The binder covers a patch of its target, an HPr domain-containing protein from Bacillota, where helices present methionine, phenylalanine and other nonpolar side chains among small residues. Neighbouring strands and loops add a tyrosine, aspartates and a lysine.

Target sequence: MKTVQVYLNSIQKVNSFSHELEQFDNDFDLVSGRYIVDAKSVMGIFSLDLNEPTTLNIHATDSEMGPILEAIKPYIVSEDPK

The starting binder is an antibody Fv: VH: QVQLQESGPGLVKPSETLSLTCTVSGFSVSTGLLHWVRQAPGKGLEWLGVILSDGRKIYNTPFTSRLTISVDTSKNQFSLKLSSVTAADTAVYYCARLDEIRPPHWGQGTLVTVSS VL: EIVLTQSPDFQSVTPKEKVTITCRASQSVRKSLHWYQQKPDQSPKLLIKHASTLESGIPSRFSGSGSGTDFTLTINSLEAEDAATYYCQQDSGATLTFGQGTKLEIK

Predicted complex (target, then binder):
């Protein structure tokens, strides 16, 4: 599992981010404070406060990680989350 | 305190438009995730659609040609219009705020009967 | 479209017994599966969210399990007030669906 920070502060970013994740069969969690939602769920994403960066948990193998990170690179705002 | 309340005519004639309003208090309709759900007598729950915080609407596929969901932020209301109704549209109609992190809130429901 | 199929459609149960209701999704909904209770002439009431998380104020005799396509709601010592119809509901993508419902009655 790898963790990155993403900033989805517009409707266009949410739509394109969700579209990019749909091409992968992996599990993705968005975390904001104590809340964890499915990053592929429209209701989940819109439940969070998107005016703040959120943590994305990526459940993938090392070989799967590169393509995923490249696809979502435009949304990443932190290079080394804990 | 969060509350949702449906209102509108209880009787609608076939082929006409069913129109309902949900009046919301305790939060702004602009936060989105506002749904319409219906239940025909003796039947299960049927999701009709949602309006999101960005104003986008997503309708359940059977209703895409007949359903309109809209928002009036000045009155803190959102509404449903279902055109060309038949007896099959007779149901209790609920408005609700449903999201993944906040507690859900449902209106009490209002029965709409489609009859000549 | 994701179809949720509940089993059984109807069950007559004895108080204090354990009750199990299943929900099967036509494709994976991951953990975005929720359980509602509805009594006659009332609005649906959320019991379990995200497959297994008990909603605040819901008695601990209710529990949920599963992920992916197969989910279970358990009532671990049925009480008379639990006579109701139970629905599973998913929102794993852009749309929302409900199962057809399971009606529980007390013997």

Residues are numbered sequentially along each chain, not by an antibody convention. All structures here are predicted, and the binding outcomes are computed from them rather than measured. Each candidate is made from, and compared with, the best design so far.

## Candidate 1

The predicted effect of heavy-chain Leu33Ser with light-chain Arg30Lys is strongly unfavorable. Leu33 originally rests against target Met43, Phe46 and Ser47, while Arg30 forms a salt bridge with target Asp38. The candidate cannot be placed reliably on the target. Losing nonpolar surface is a plausible cause, but neither substitution is isolated, and the starting design stays.

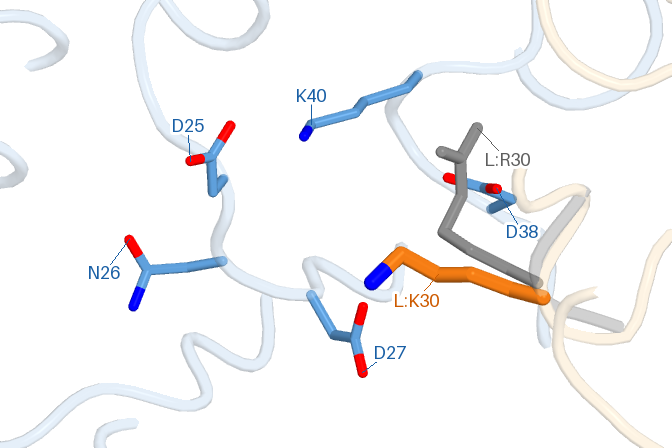
Light-chain Arg30Lys is overlaid on the earlier pose, with the old side chain gray, the new one orange, and target residues including Asp27, Asp38 and Lys40 blue. The close-ups each come from a single predicted structure, whose polar contacts are dashed; the text goes by what most predictions agree on, which may be fewer bonds.

## Candidate 2

Light-chain Ser92Leu alters the binder, and its modelled grip tightens. Serine only grazes the target, whereas leucine lies against target Ser41, with backbone hydrogen bonds to Ser41 and Val42. A leucine side chain cannot hydrogen-bond, so it may help by settling CDR-L3 into position. Elsewhere, light-chain Arg30 gains a salt bridge to target Asp27, and heavy-chain Arg56 shifts from target Asn15 to Ile11. Leu92 is carried forward.

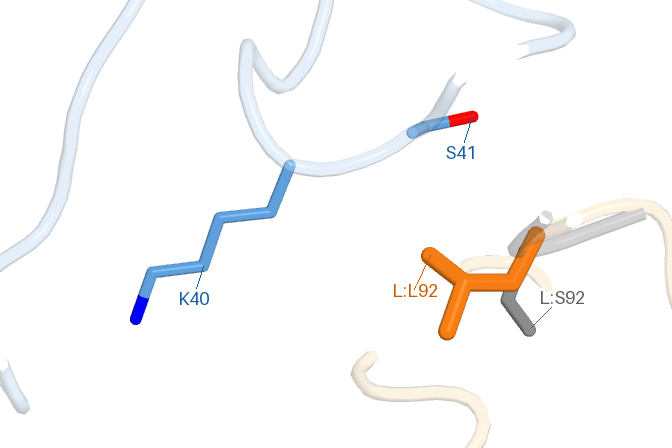
Light-chain Ser92Leu is shown in the new pose beside target Lys40 and Ser41.

## Candidate 3

Light-chain Ser32Asn is predicted to weaken binding. Serine sits at the fringe of target Ser41, and asparagine adds a hydrogen bond to target Asp38. The contacts do not explain the decline, a reminder that an added bond need not be a net gain. Ser32 stays.

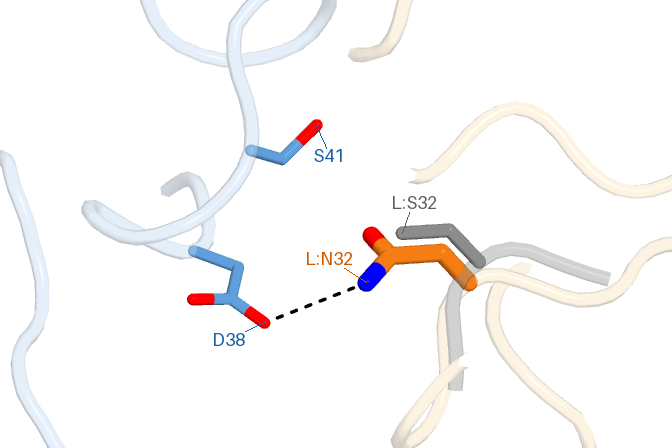
Light-chain Ser32Asn appears with target Asp38 and Ser41.

## Candidate 4

For light-chain Ser32Lys, the computed call is unfavorable. Lysine, like serine, hardly reaches target Ser41, while light-chain Arg30 loses its salt bridge to target Asp27 and its contact with Lys40. The added positive charge may displace that arginine. The substitution is dropped.

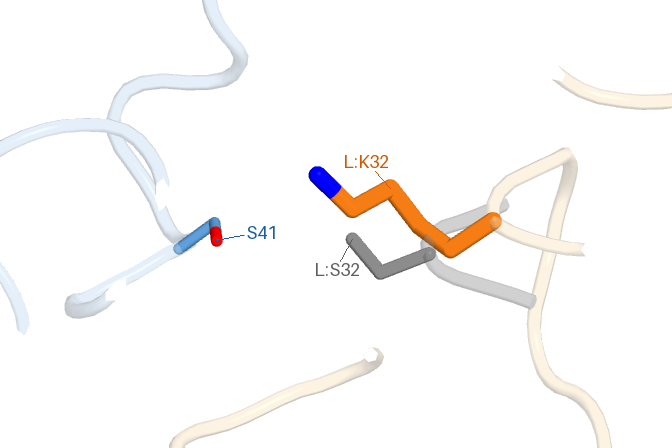
Light-chain Ser32Lys is drawn beside target Ser41.

## Candidate 5

With heavy-chain Ile101Asn, the predicted grip loosens sharply. This CDR-H3 isoleucine nestles among target Tyr35, Ser47 and Leu48, and no dependable binding arrangement emerges without it. Asparagine is similar in size, which suggests that its polar amide suits these largely nonpolar neighbours poorly. Ile101 stays.

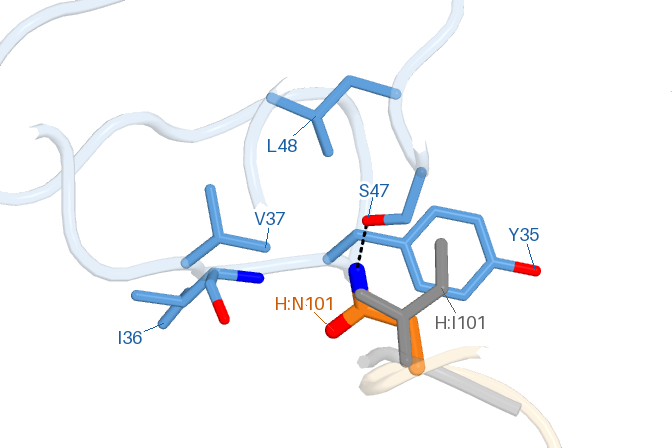
Heavy-chain Ile101Asn is shown near target Tyr35, Val37, Ser47 and Leu48.

## Candidate 6

Heavy-chain Leu52Val and Arg56Trp together strengthen predicted binding. The shorter valine draws back from target Phe46, while tryptophan keeps arginine's contact with target Ile11 and extends over Val42 and Phe46. Heavy-chain Leu33, His35 and Trp47 also close around target Met43. Broader nonpolar burial may explain the gain, though neither substitution can claim it alone. Both are carried forward.

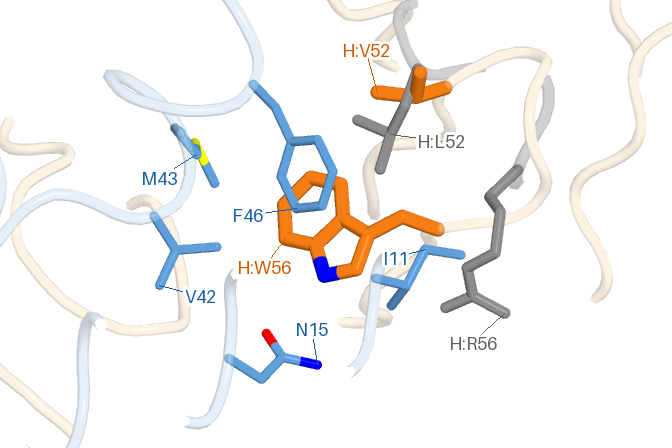
Heavy-chain Leu52Val and Arg56Trp appear with target Ile11, Val42, Met43 and Phe46.

## Candidate 7

Heavy-chain Trp56Met with Ile101Phe receives an unfavorable prediction. Methionine touches target Ser10 and Ile11 but gives up Val42 and Phe46. Phenylalanine keeps isoleucine's partners and adds target Val37, yet the heavy-chain contacts just gained around target Met43 disappear. Reduced coverage of the helical surface may outweigh the additions. Neither substitution is kept.

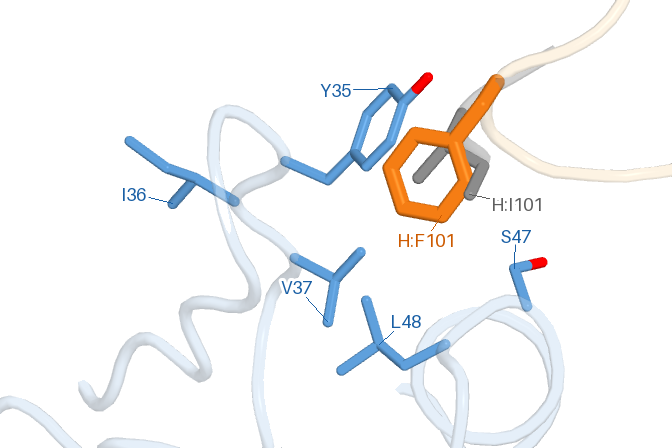
Heavy-chain Ile101Phe is drawn among target Tyr35, Val37, Ser47 and Leu48.

## Candidate 8

The binder takes light-chain Arg30Met and Asp91Thr, and its modelled hold becomes far weaker. Uncharged methionine cannot replace arginine's salt bridges to target Asp27 and Asp38, and position 91 loses its backbone hydrogen bond to target Ser41. Either loss could matter, and both original residues stay.

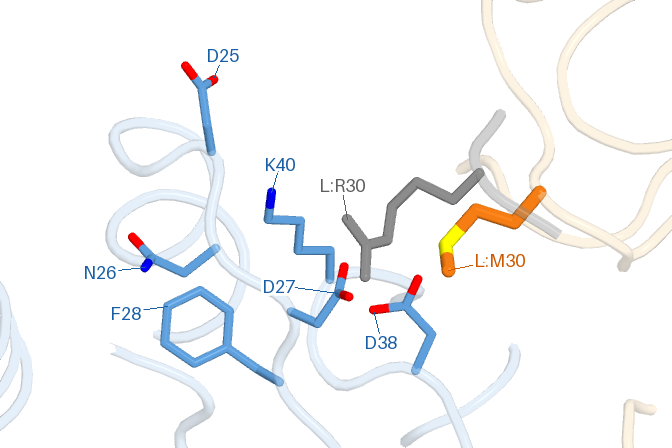
Light-chain Arg30Met is shown near target Asp27, Asp38 and Lys40.

## Candidate 9

Heavy-chain Asp99Ala with light-chain Leu92Met greatly weakens computed binding. Alanine nearly abandons aspartate's contact with target Ser47, and heavy-chain Glu100 and Arg102 lose their hydrogen bonds to that serine. Methionine, like leucine, still engages target Lys40 and Ser41. Asp99 may help organize CDR-H3, although this pair cannot establish that. Both substitutions are dropped.

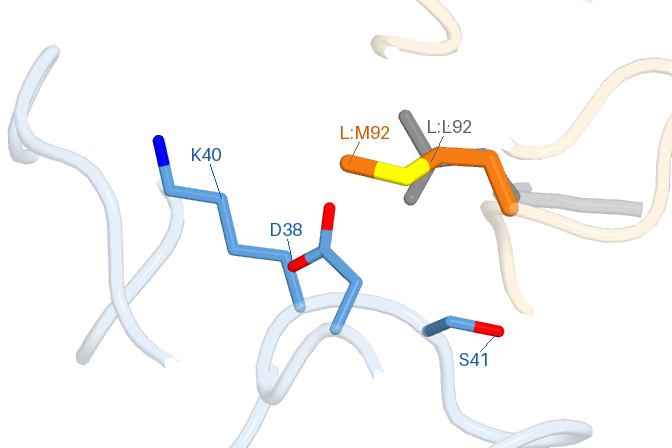
Light-chain Leu92Met appears beside target Asp38, Lys40 and Ser41.

## Candidate 10

The prediction for heavy-chain Leu33Glu with Arg102Lys is strongly unfavorable. Leu33 covers target Met43, Phe46 and Ser47, and Arg102 hydrogen-bonds to the backbone of target Ser47. The candidate's placement is too uncertain to reveal new contacts. Burying a carboxylate against nonpolar residues is probably costly, but the shorter lysine may contribute too. Neither is retained.

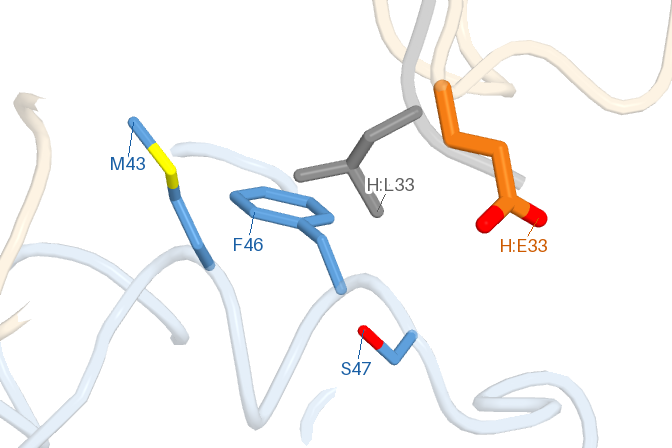
Heavy-chain Leu33Glu is overlaid on the earlier pose beside target Met43, Phe46 and Ser47.

## Candidate 11

Heavy-chain Ile101Thr loosens the binder's expected grip. Threonine keeps isoleucine's contact with target Tyr35 but not with Ser47 or Leu48, and heavy-chain Arg102 loses its bond to target Ser47. Although branched like isoleucine, threonine seems too short and polar for this space. Ile101 stays.

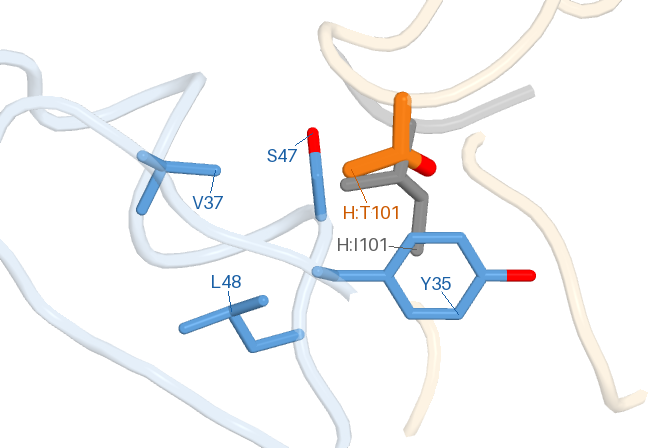
Heavy-chain Ile101Thr is shown with target Tyr35, Val37, Ser47 and Leu48.

## Candidate 12

Heavy-chain Val52Asn and Trp56Arg are predicted to weaken binding. Both new residues meet target Phe46, but arginine exchanges tryptophan's coverage of target Ile11 and Val42 for hydrogen bonds to Asn51 and the Asn9 backbone. Heavy-chain Asp54 also comes close to the like-charged target Asp49. The polar gains may not repay this repulsion and the lost burial. The pair is dropped.

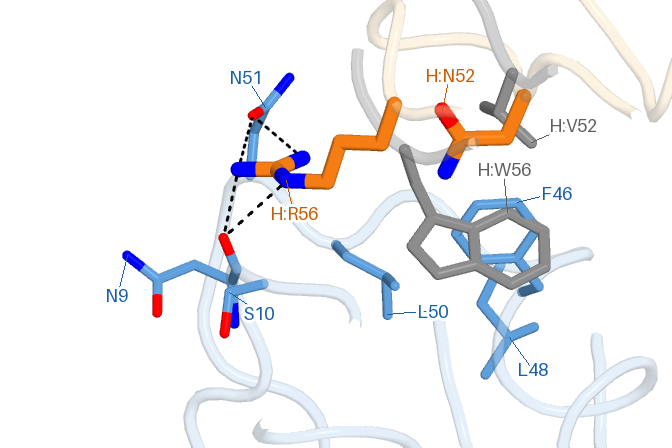
Heavy-chain Val52Asn and Trp56Arg appear in the new pose near target Asn9, Phe46 and Asn51.

## Candidate 13

For heavy-chain Ile101Gly with light-chain Ala94Ser, the computed verdict is unfavorable. Glycine retains only a trace of contact with target Tyr35, and heavy-chain Asp99 and Arg102 let go of target Ser47. Serine reaches target Val42, unlike alanine, but apparently cannot make up for the missing isoleucine side chain. Neither substitution is kept.

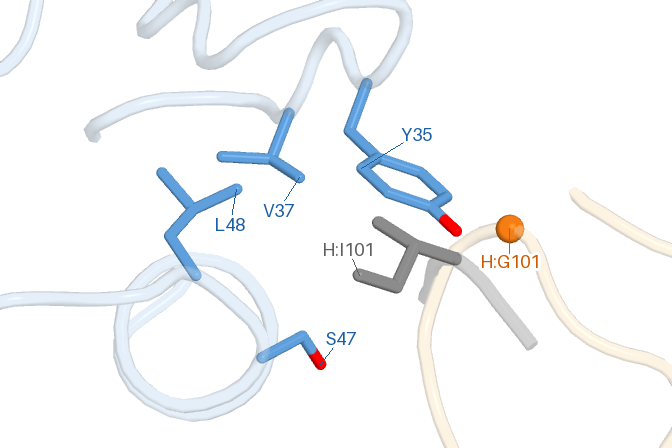
Heavy-chain Ile101Gly is drawn beside target Tyr35, Val37, Ser47 and Leu48.

## Candidate 14

After heavy-chain Lys57Thr and Ile101His, the modelled grip loosens. Position 57 contributes little direct contact either way. Histidine stays against target Tyr35 and hydrogen-bonds to Ser47 but loses Leu48, while heavy-chain contacts with target Val42 and Met43 thin out. Lost nonpolar contact may again outweigh a polar gain. The best design so far stands.

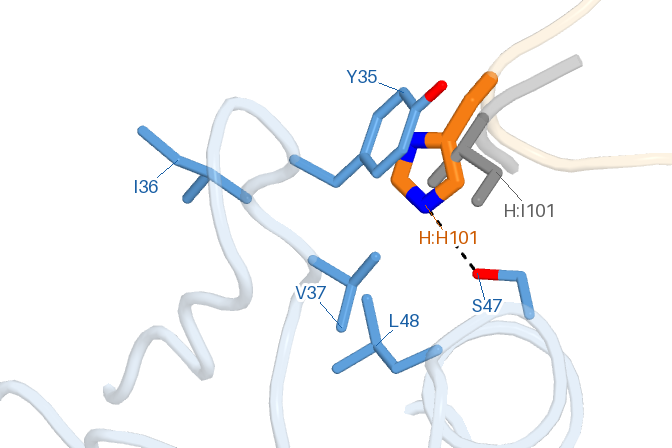
Heavy-chain Ile101His is shown among target Tyr35, Val37, Ser47 and Leu48.

## Candidate 15

Heavy-chain Trp56Arg with Glu100Gln strengthens predicted binding. Of tryptophan's partners, arginine keeps only target Ile11. Glutamine preserves glutamate's contacts with target Gly44 and Ser47, reaches Met43 and hydrogen-bonds to Ser41. Light-chain Leu92 and Gly93 also gain backbone bonds to target Val42 and Met43, respectively. A neutral amide may be easier to bury here than a carboxylate, though its effect is not isolated. Both substitutions are carried forward.

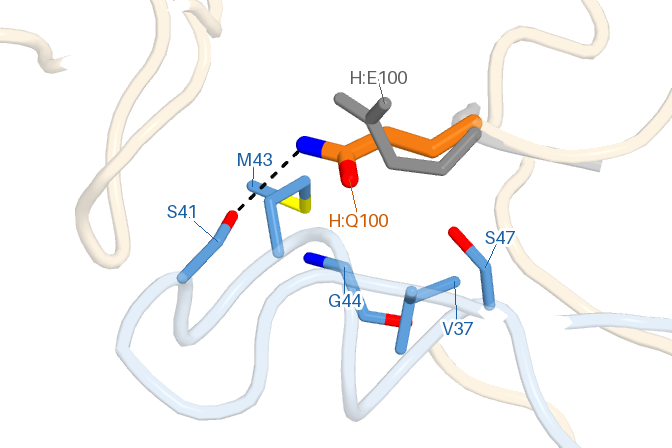
Heavy-chain Glu100Gln appears with target Ser41, Met43, Gly44 and Ser47.

## Candidate 16

Heavy-chain Asp99Arg draws a strongly unfavorable prediction. Aspartate lies against target Ser47, whereas the arginine version yields no trustworthy model of the complex. Greater bulk and reversed charge may both disturb CDR-H3, consistent with the organizing role suggested earlier. Asp99 stays.

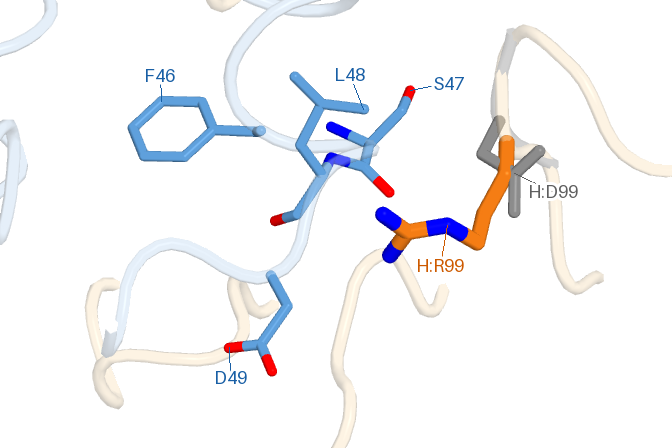
Heavy-chain Asp99Arg is overlaid on the earlier pose near target Phe46, Ser47, Leu48 and Asp49.

## Candidate 17

Light-chain Leu92Asn and Ala94Met change the binder, and its computed hold slackens. Asparagine preserves the backbone bonds to target Ser41 and Val42 but loses leucine's close fit against Ser41. Methionine meets target Val42 more fully than alanine does. These modest shifts do not clearly explain the result, and the pair is dropped.

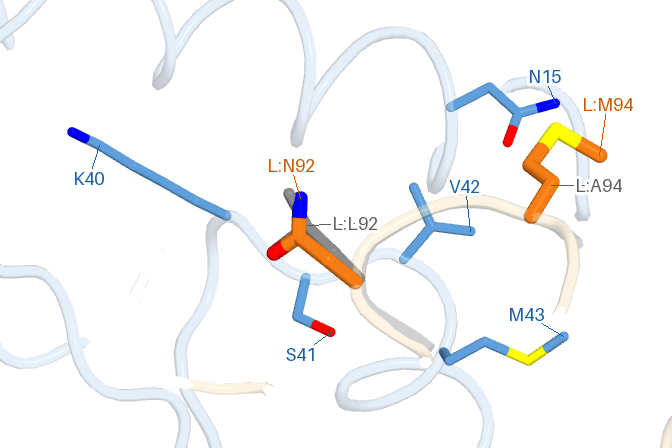
Light-chain Leu92Asn and Ala94Met are drawn with target Lys40, Ser41, Val42 and Met43.

## Candidate 18

Light-chain Gly93Thr is predicted to strengthen binding. Glycine's backbone bond to target Met43 disappears, and threonine only brushes target Val42 and Met43, so its direct contacts do not explain the gain. Replacing flexible glycine may steady CDR-L3. Thr93 is kept.

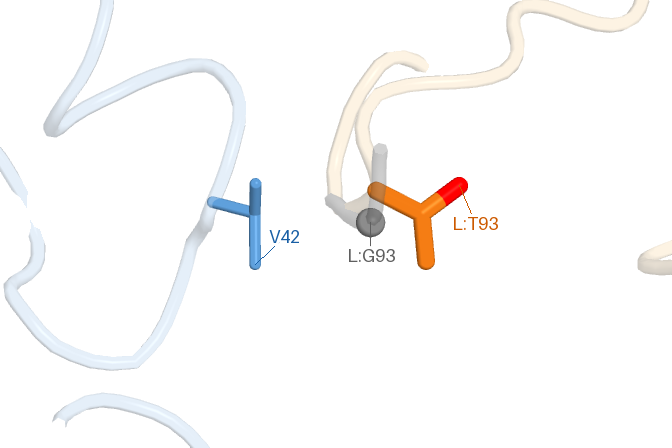
Light-chain Gly93Thr is shown beside target Val42.

## What the predictions favor

Candidate 18 is the best design overall: VH: QVQLQESGPGLVKPSETLSLTCTVSGFSVSTGLLHWVRQAPGKGLEWLGVIVSDGRKIYNTPFTSRLTISVDTSKNQFSLKLSSVTAADTAVYYCARLDQIRPPHWGQGTLVTVSS VL: EIVLTQSPDFQSVTPKEKVTITCRASQSVRKSLHWYQQKPDQSPKLLIKHASTLESGIPSRFSGSGSGTDFTLTINSLEAEDAATYYCQQDLTATLTFGQGTKLEIK

It carries heavy-chain Leu52Val and Glu100Gln and light-chain Ser92Leu and Gly93Thr, with heavy-chain position 56 back at arginine. Its interface is modelled confidently, and its predicted binding is far better than that of the starting design.

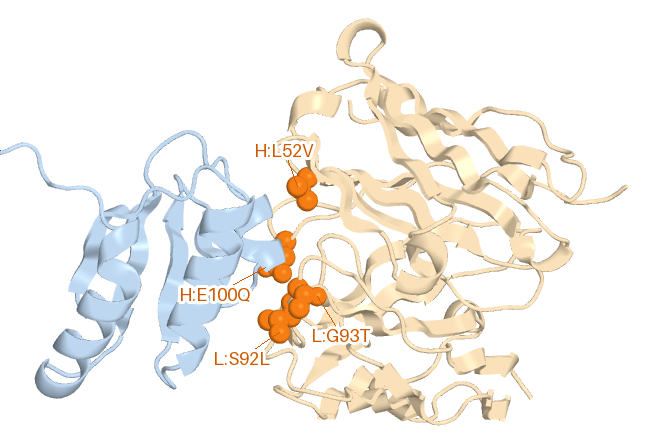
The final complex shows the target in pale blue and the binder in pale orange, with side chains that differ from the start as orange spheres.

In the heavy chain, the predictions favor a medium-sized aliphatic residue at 101 against target Tyr35, Ser47 and Leu48. Heavy-chain Asp99, neutral Gln100 and Arg102 supply polar groups around target Ser47. Nonpolar heavy-chain Leu33 and Val52 cover target Phe46, while position 56, beside target Ile11, can hold arginine or tryptophan depending on the accompanying substitutions.

In the light chain, they favor positively charged Arg30 facing target Asp27 and Asp38, and a small serine at 32. Light-chain Asp91 and Leu92 make backbone hydrogen bonds along target Ser41 to Met43, with threonine preferred to glycine next door at 93.

The clearest things to avoid are asparagine or threonine at heavy-chain 101, arginine at heavy-chain 99, and asparagine or lysine at light-chain 32. Paired substitutions also caution, less directly, against making heavy-chain 33 polar, removing the charge at light-chain 30, or giving up nonpolar contact merely to add a hydrogen bond.